Biochemist: The target is UDP-3-O-(3-hydroxymyristoyl)glucosamine N-acyltransferase from candidate division WOR-3 bacterium, and the binder is a nanobody. Structures and binding changes alike are a model's predictions, not laboratory observations.
Target sequence: MGQGTKIDCLVHIGHNVKIGKNCIIIAQVGIGGSCKIGNSVILAGQVGVKDHIEIGDNSIVYAKSALFKSIPPNAKYSGIPARPHYEVLRVYSKIWHNAKQ
Starting nanobody, numbered sequentially along the chain: QVQLQESGGGLVQAGGSLRLSCAASGSIGIIYTMGWYRQAPGKLRELVAAINSYGSTYYADSVKGRFTISRDNAKNTVYLQMNSLKAEDTAVYYCNADILRGGDVGDYWGQGTQVTVSS

Modelled complex:
Amino acid sequence: MGQGTKIDCLVHIGHNVKIGKNCIIIAQVGIGGSCKIGNSVILAGQVGVKDHIEIGDNSIVYAKSALFKSIPPNAKYSGIPARPHYEVLRVYSKIWHNAKQ
Amino acid sequence: QVQLQESGGGLVQAGGSLRLSCAASGSIGIIYTMGWYRQAPGKLRELVAAINSYGSTYYADSVKGRFTISRDNAKNTVYLQMNSLKAEDTAVYYCNADILRGGDVGDYWGQGTQVTVSS
């Protein structure tokens, strides 16, 4: 676990996980085994991370998301399954628009 | 409630310079990442530059060497110095911040400022 990383309550970290410097891991995050978390990563509350994935430096996964695939550095992801955040927001907007029809 | 206000956009000749500013105000928690995105007509919004609370920076390849991001934590303000501007830099530029409030991290945006580069 790297220097300056802060981990909140009820976080599960699987075996062989490597976590970089200056990460913020908020409550009830679960990290599967053999993951590599880069530097300055933010995992918001209740995020789940599948085993054997890598999270690039400076990336953010927003609350209640599930990450099933590795993500590049400087990325913002959300949803279940997690995808680029602004793509997710656009899709949700379309879903609720269609639900009104 | 958090507000991000951009300024400094406008019309400039190719090869010229502009400096964008974005100030955060309101019920501000802890600001982790501040940055700039841009969106040209008919294109998706793209990340231009970002700076985290430790001073680490990121630049898109298309702007490296021409743009410089900086941050004044005392003023909760981020700056984008844009030099050697090209027509391809024409876009609406949006300020963005990732802010810890209420025990979790949220994504906040300004209204955008137009940058137009003429030949």
The starting design is the first reference. What happens to binding of the target when the binder carries N52I + Y58F, both in CDR2?

Structural biologist: Binding is predicted to deteriorate, and by a lot. In the reference, Asn52 only skims the target's Ser40 and Asn58, while Tyr58 packs against the target's Asn74. For the mutant, the model finds no binding arrangement it trusts, so there are no new contacts to read. The edits came together, so neither can be blamed alone. The starting design stays the reference.

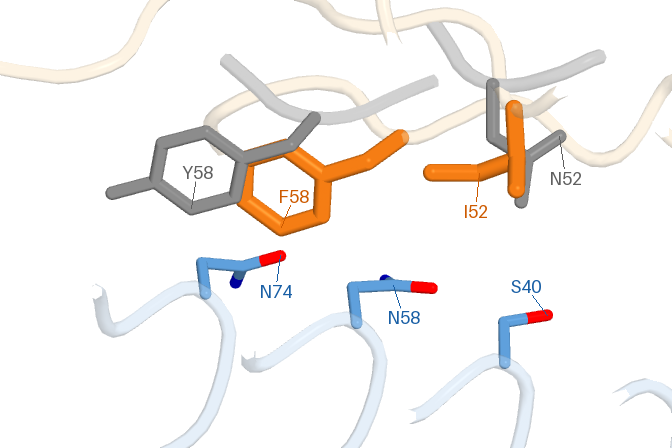
Close-up of N52I + Y58F, with the old side chains in gray, the new ones in orange and the target's Ser40, Asn58 and Asn74 in blue. The close-ups each come from a single predicted structure, whose polar contacts are dashed; a bond that most other predictions lack is treated as absent in the text.

Biochemist: Is this binder a worse binder after N52F + G103R than the reference is? That is one edit in CDR2 and one in CDR3.

Structural biologist: No, it is predicted to bind better. Phe52 now packs on the target's Asn58 and Asn74, where Asn52 made only marginal contact. Arg103 forms a salt bridge with the target's Asp8, whereas Gly103 merely grazed Ile26. More surface at 52 and opposite charges at 103 plausibly both help, but this mutant can't divide the credit. It becomes the reference, carrying both edits.

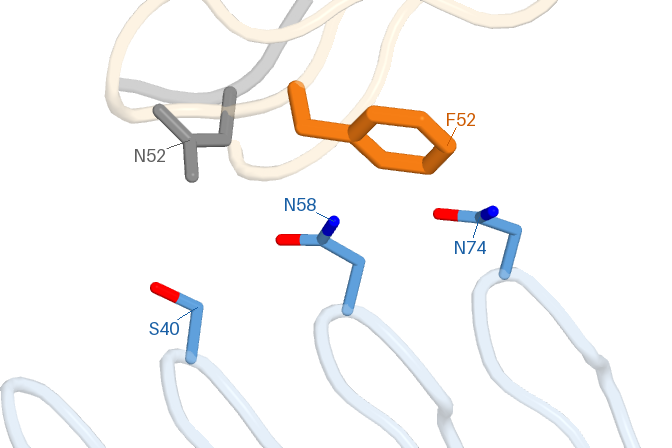
Close-up of N52F, with the target's Ser40, Asn58 and Asn74.

Biochemist: Would D107E, in CDR3, strengthen how the binder grips the target?

Structural biologist: No, the modelled grip weakens. Asp107 has a salt bridge to the target's Lys76, a hydrogen bond to Tyr86 and packing on Tyr62 and Tyr86. Glu107 keeps the salt bridge and adds hydrogen bonds to Tyr62 and His85. Elsewhere, though, Leu44 loses the target's Arg90, Phe52 loses Asn74 and Leu100 loses Ile24. The longer side chain may fit less well with the rest of this interface. The reference is unchanged.

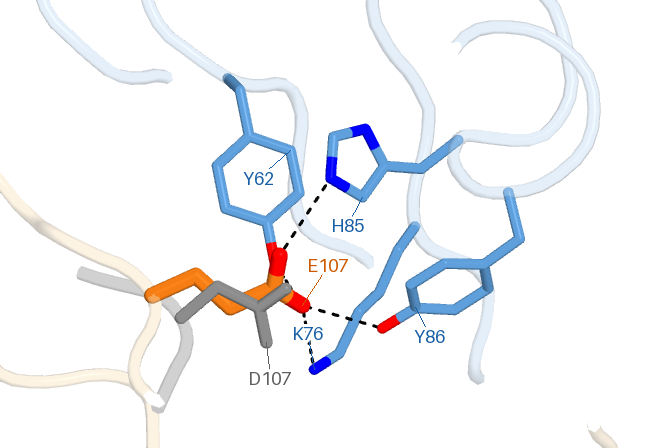
Close-up of D107E, with the target's Tyr62, Lys76, His85 and Tyr86.

Biochemist: What happens to binding of the target when the binder carries N96W, in CDR3?

Structural biologist: Binding is expected to deteriorate sharply. Asn96 hydrogen-bonds to the target's Lys76. With Trp96 the model no longer commits to any way of docking. A likely reason is that a large, mostly nonpolar ring system is a poor replacement for a small polar side chain beside a lysine. Asn96 stays.

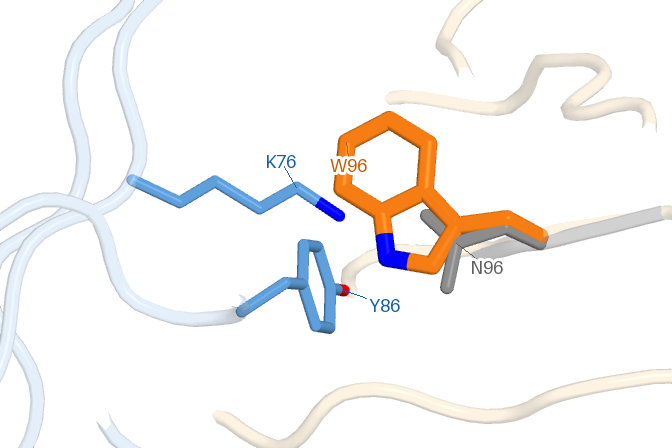
Close-up of N96W, laid onto the earlier design's pose, with the target's Lys76 and Tyr86.

Biochemist: Is this binder a worse binder after F52T than the reference is? This puts a small polar residue at the CDR2 position that now holds Phe.

Structural biologist: Yes, it is predicted to bind worse. Phe52 packs on the target's Asn58 and Asn74; Thr52 has only slight contact with Ser40 and Asn58. Arg103 gains packing on the target's Ile26, but Leu44 loses Arg90. The smaller side chain probably covers too little of the target here. Phe52 is retained.

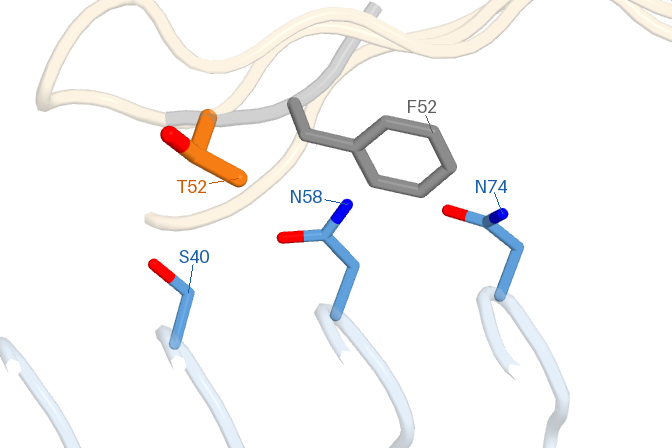
Close-up of F52T, with the target's Ser40, Asn58 and Asn74.

Biochemist: Would R103H, in CDR3, strengthen how the binder grips the target?

Structural biologist: No, it is predicted to weaken the grip. Arg103 has a salt bridge with the target's Asp8, and His103 keeps only a hydrogen bond to it. Val105 also loses its packing on the target's Tyr62, and Asp107 its salt bridge to Lys76. Histidine is shorter and less reliably charged than arginine, which probably makes it a weaker partner for an aspartate. Arg103 remains in the reference.

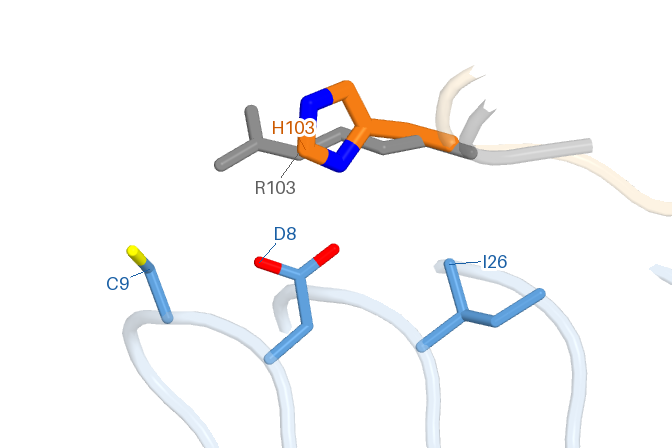
Close-up of R103H, with the target's Asp8, Cys9 and Ile26.

Biochemist: What happens to binding of the target when the binder carries F52S?

Structural biologist: Binding is predicted to deteriorate, and the drop is large. The reference's Phe52 covers the target's Asn58 and Asn74. With Ser52, the predicted complex is too uncertain to give contacts. Serine is small and polar, like the threonine tried here, so lost packing is again the likeliest reason. The reference keeps Phe52.

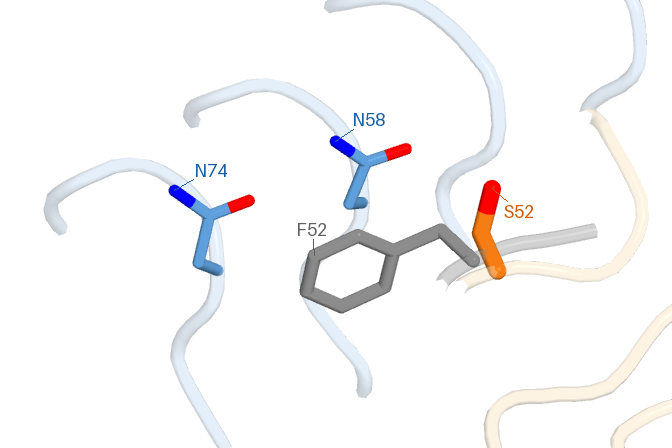
Close-up of F52S, laid onto the earlier design's pose, with the target's Asn58 and Asn74.

Biochemist: Is this binder a worse binder after D98W, in CDR3, than the reference is?

Structural biologist: Yes, it is predicted to bind far worse. Asp98 does several jobs: it packs on the target's Ile60, hydrogen-bonds to Tyr62 and forms a salt bridge with Lys76. Trp98 leaves the model without a dependable complex. Tryptophan has no negative charge to offer Lys76, and its bulk may be a further problem. Asp98 stays.

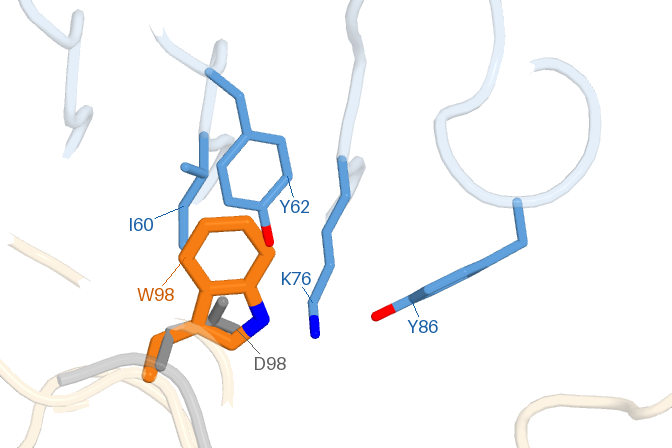
Close-up of D98W, laid onto the earlier design's pose, with the target's Ile60, Tyr62, Lys76 and Tyr86.

Biochemist: Would Y54H + N96G, one edit in CDR2 and one in CDR3, strengthen how the binder grips the target?

Structural biologist: No, the grip is expected to weaken severely. Tyr54 packs on and hydrogen-bonds to the target's Asn22, and Asn96 hydrogen-bonds to Lys76. The mutant's docking can't be predicted with confidence. Glycine has no side chain to replace Asn96's hydrogen bond, which may be part of the cost, but the share due to Y54H is unknown. Neither edit is kept.

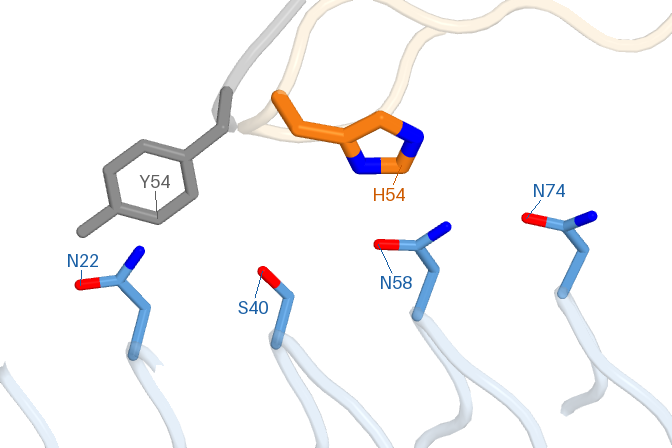
Close-up of Y54H, with the target's Asn22, Ser40, Asn58 and Asn74.

Biochemist: What happens to binding of the target when the binder carries S53R, in CDR2?

Structural biologist: Binding is predicted to improve. The contacts don't explain why. Ser53 only brushes the target's Ser40, and Arg53 makes no steady contact at all. Elsewhere, Asp98 gains packing on the target's Lys76 while Leu100 loses Ile24. S53R joins N52F + G103R in the reference.

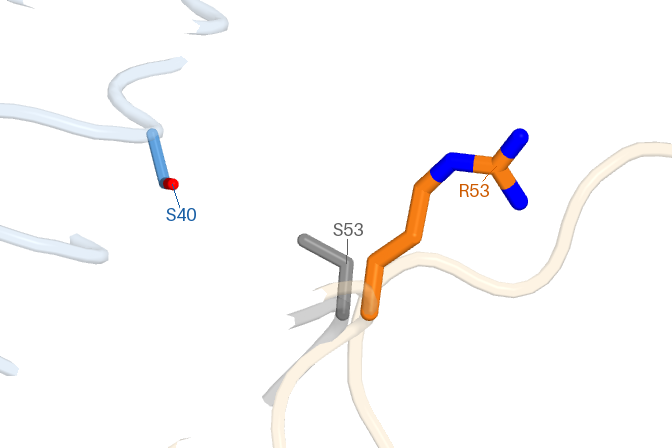
Close-up of S53R, with the target's Ser40.

Biochemist: Is this binder a worse binder after D104R, a charge reversal in CDR3, than the reference is?

Structural biologist: No, it is predicted to bind about the same. Asp104 has only faint contact with the target's Ile26 and Ala63, and Arg104 has no lasting contact. Leu100 regains packing on the target's Ile24. With so little resting on this side chain, even reversing its charge may matter little. The reference keeps Asp104.

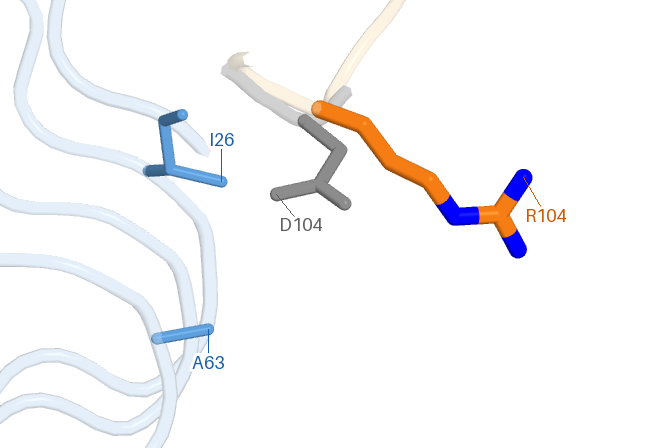
Close-up of D104R, with the target's Ile26 and Ala63.

Biochemist: Would Y32L, in CDR1, strengthen how the binder grips the target?

Structural biologist: Yes, it is predicted to strengthen binding. Tyr32 packs on the target's Ile24 and Ile42, and Leu32 keeps only Ile42. Arg103 gains Ile26, but Asp98 loses its packing on Lys76 and Val105 loses Ile42. Leucine is a natural match for isoleucine, both being greasy and non-aromatic, though the contact list alone wouldn't suggest a gain. The reference now carries Y32L + N52F + S53R + G103R.

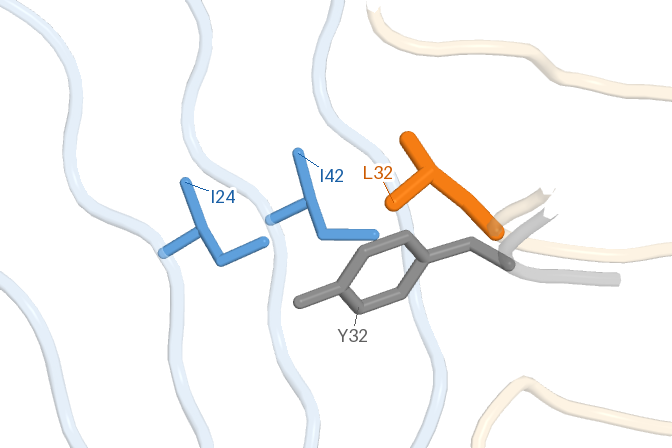
Close-up of Y32L, with the target's Ile24 and Ile42.

Biochemist: What happens to binding of the target when the binder carries F52Y + V105P, in CDR2 and CDR3?

Structural biologist: Binding is predicted to deteriorate. Tyr52 keeps Phe52's packing on the target's Asn58 and Asn74 and adds a hydrogen bond to Asn74. Val105 packs on the target's Ala44 and Tyr62; Pro105 keeps Ala44 but exchanges Tyr62 for Ile26. Arg103 also loses Ile26. The losses appear on the CDR3 side, which makes V105P the likelier culprit, but the pair doesn't prove it. Both edits are dropped.

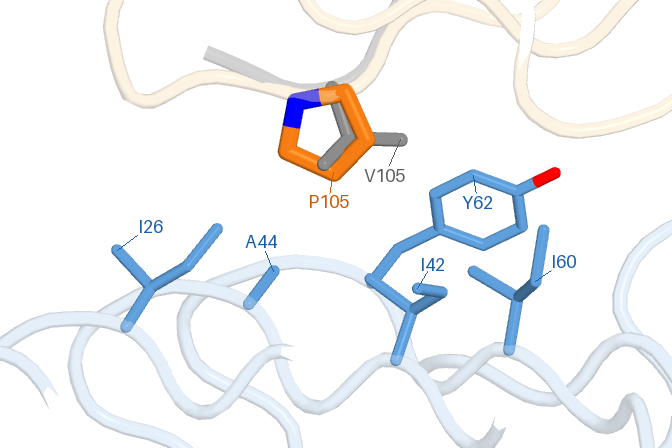
Close-up of V105P, with the target's Ile26, Ile42, Ala44, Ile60 and Tyr62.

Biochemist: D107E comes up again, now on the newer reference. Is this binder a worse binder after it than the reference is?

Structural biologist: No, it is predicted to bind about the same. Glu107 keeps Asp107's salt bridge to the target's Lys76, and its hydrogen bond and packing on Tyr86, and adds a hydrogen bond to His85. This time no contacts are lost elsewhere. The preserved negative charge probably accounts for the tolerance, while the earlier loss suggests that the cost of the extra length depends on the surrounding design. Asp107 stays.

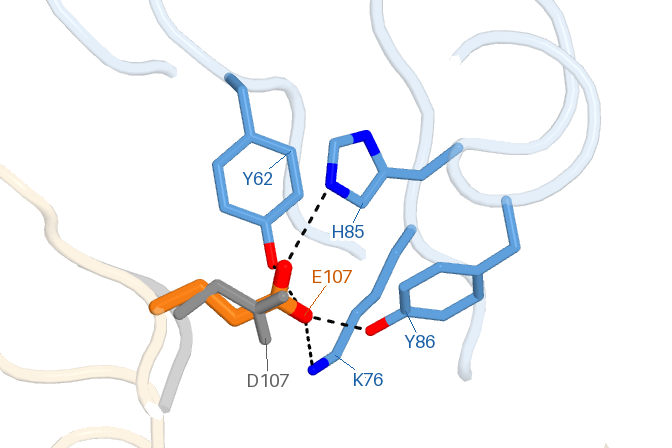
Close-up of D107E on the newer reference, with the target's Tyr62, Lys76, His85 and Tyr86.

Biochemist: Would V105R, in CDR3, strengthen how the binder grips the target?

Structural biologist: No, it is predicted to weaken the grip drastically. Val105 packs on the target's Ala44 and Tyr62. With Arg105, no trustworthy complex emerges. A long, charged side chain is probably a bad substitute for a compact, greasy one at this spot. Val105 stays.

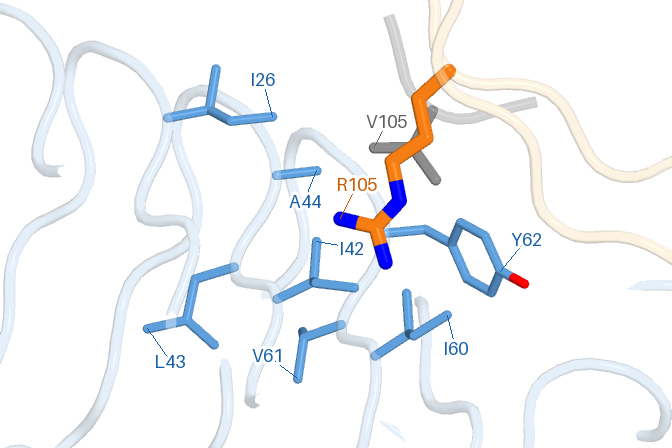
Close-up of V105R, laid onto the earlier design's pose, with the target's Ile26, Ile42, Leu43, Ala44, Ile60, Val61 and Tyr62.

Biochemist: What happens to binding of the target when the binder carries Y58R + D98Y, in CDR2 and CDR3?

Structural biologist: Binding is expected to deteriorate greatly. The reference's Tyr58 packs on the target's Asn74, while Asp98 packs on Ile60, hydrogen-bonds to Tyr62 and pairs with Lys76. The mutant yields no reliable pose. Tyr98 lacks the negative charge that suits Lys76, a plausible contributor, but the effect of Y58R can't be separated. The reference is unchanged.

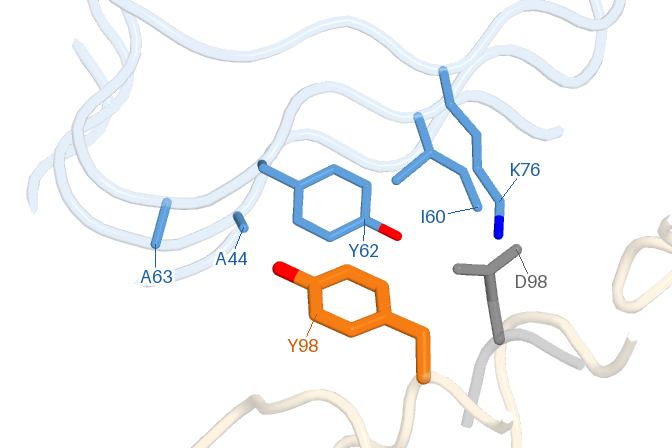
Close-up of D98Y, with the target's Ala44, Ile60, Tyr62, Ala63 and Lys76.

Biochemist: Is this binder a worse binder after D107F than the reference is?

Structural biologist: Yes, it is predicted to bind worse. Phe107 packs on the target's Tyr62, Lys76, His85 and Leu89, but gives up Asp107's salt bridge to Lys76 and hydrogen bond to Tyr86. Nearby, Arg45 gains packing on Tyr86 as Tyr37 loses it. The extra packing apparently doesn't repay the lost charge. Asp107 remains.

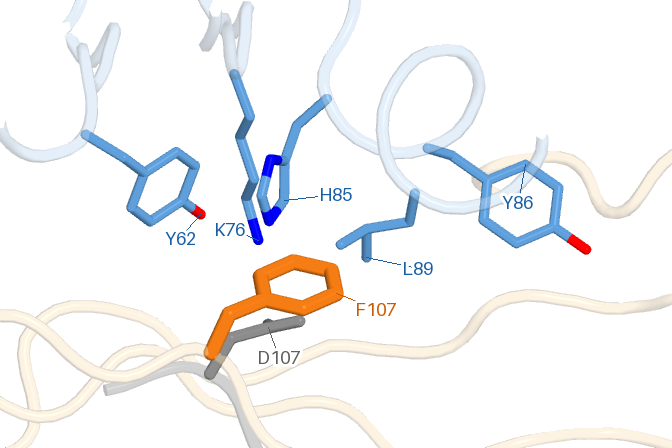
Close-up of D107F, with the target's Tyr62, Lys76, His85, Tyr86 and Leu89.

Biochemist: Would L100Y, in CDR3, strengthen how the binder grips the target?

Structural biologist: No, the modelled grip weakens by a wide margin. Leu100 has only light contact with the target's Ile24 and Ile26, and Tyr100 actually packs on Ile26. However, Arg103 loses Ile26 and Val105 loses Tyr62. The bulkier ring may disturb its CDR3 neighbours. Arg45 and Asp104 pick up new hydrogen bonds to the target, at Tyr86 and the Gly45 backbone, without rescuing the prediction. Leu100 stays.

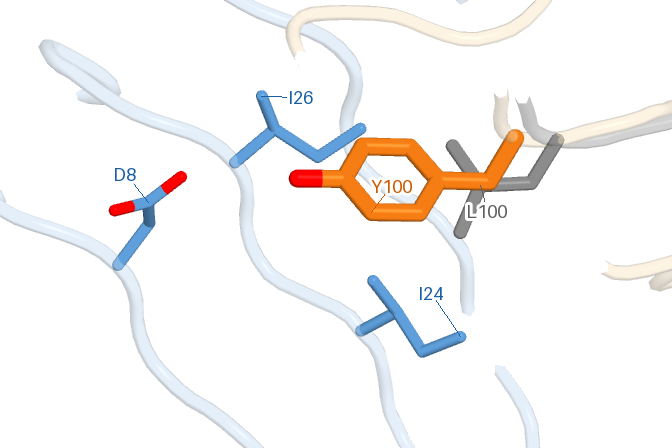
Close-up of L100Y, with the target's Asp8, Ile24 and Ile26.

Biochemist: What happens to binding of the target when the binder carries L32F, returning an aromatic ring to CDR1?

Structural biologist: Binding is predicted to deteriorate. Phe32 packs on both the target's Ile24 and Ile42, where Leu32 has only Ile42. Asp98 and Val105 also regain packing, on Lys76 and Ile42, while Arg103 loses Ile26. More contacts, yet a worse prediction: the list doesn't explain it. Leu32 stays.

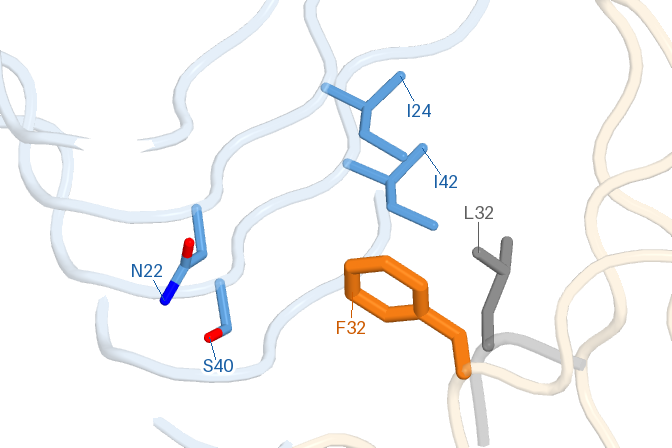
Close-up of L32F, with the target's Asn22, Ile24, Ser40 and Ile42.

Biochemist: Which design is the overall best, then?

Structural biologist: The one carrying Y32L + N52F + S53R + G103R. It is predicted to bind far better than the starting design, with moderate confidence in its interface.
Final nanobody: QVQLQESGGGLVQAGGSLRLSCAASGSIGIILTMGWYRQAPGKLRELVAAIFRYGSTYYADSVKGRFTISRDNAKNTVYLQMNSLKAEDTAVYYCNADILRGRDVGDYWGQGTQVTVSS

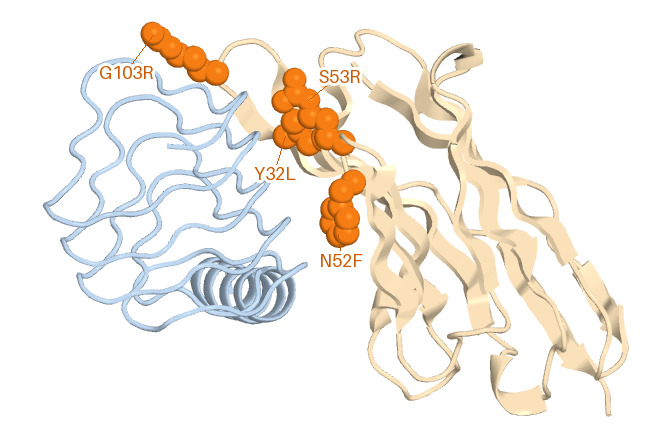
The whole final complex, with the target in pale blue, the binder in pale orange and the side chains that differ from the start as orange spheres.

Biochemist: What does this target want from a binder?

Structural biologist: The predictions favor negative charge facing the target's Lys76. Asp98 looks least replaceable; position 107 accepts Glu in one background but loses out with Phe. Asn96 should stay small and polar: Trp fails alone in the model, and Gly fails alongside Y54H. At 103, Arg suits the target's Asp8 better than His does.

For packing, position 52 favors a large aromatic over Thr or Ser, with Tyr unresolved because it came with V105P. Position 105 favors compact, greasy Val and rejects Arg. Leu is preferred over Tyr or Phe at 32, and over Tyr at 100, so adding rings or contacts is not a safe rule. Tyr54 and Tyr58 touch the target's Asn22 and Asn74, but were changed only alongside other edits, so keeping them is caution rather than a proven need.

Arg53 is predicted to help for reasons the contacts don't show, and position 104 tolerates Arg. Above all, the predictions favor keeping the acids near Lys76 rather than trading them for aromatics, and keeping long charged side chains away from 105.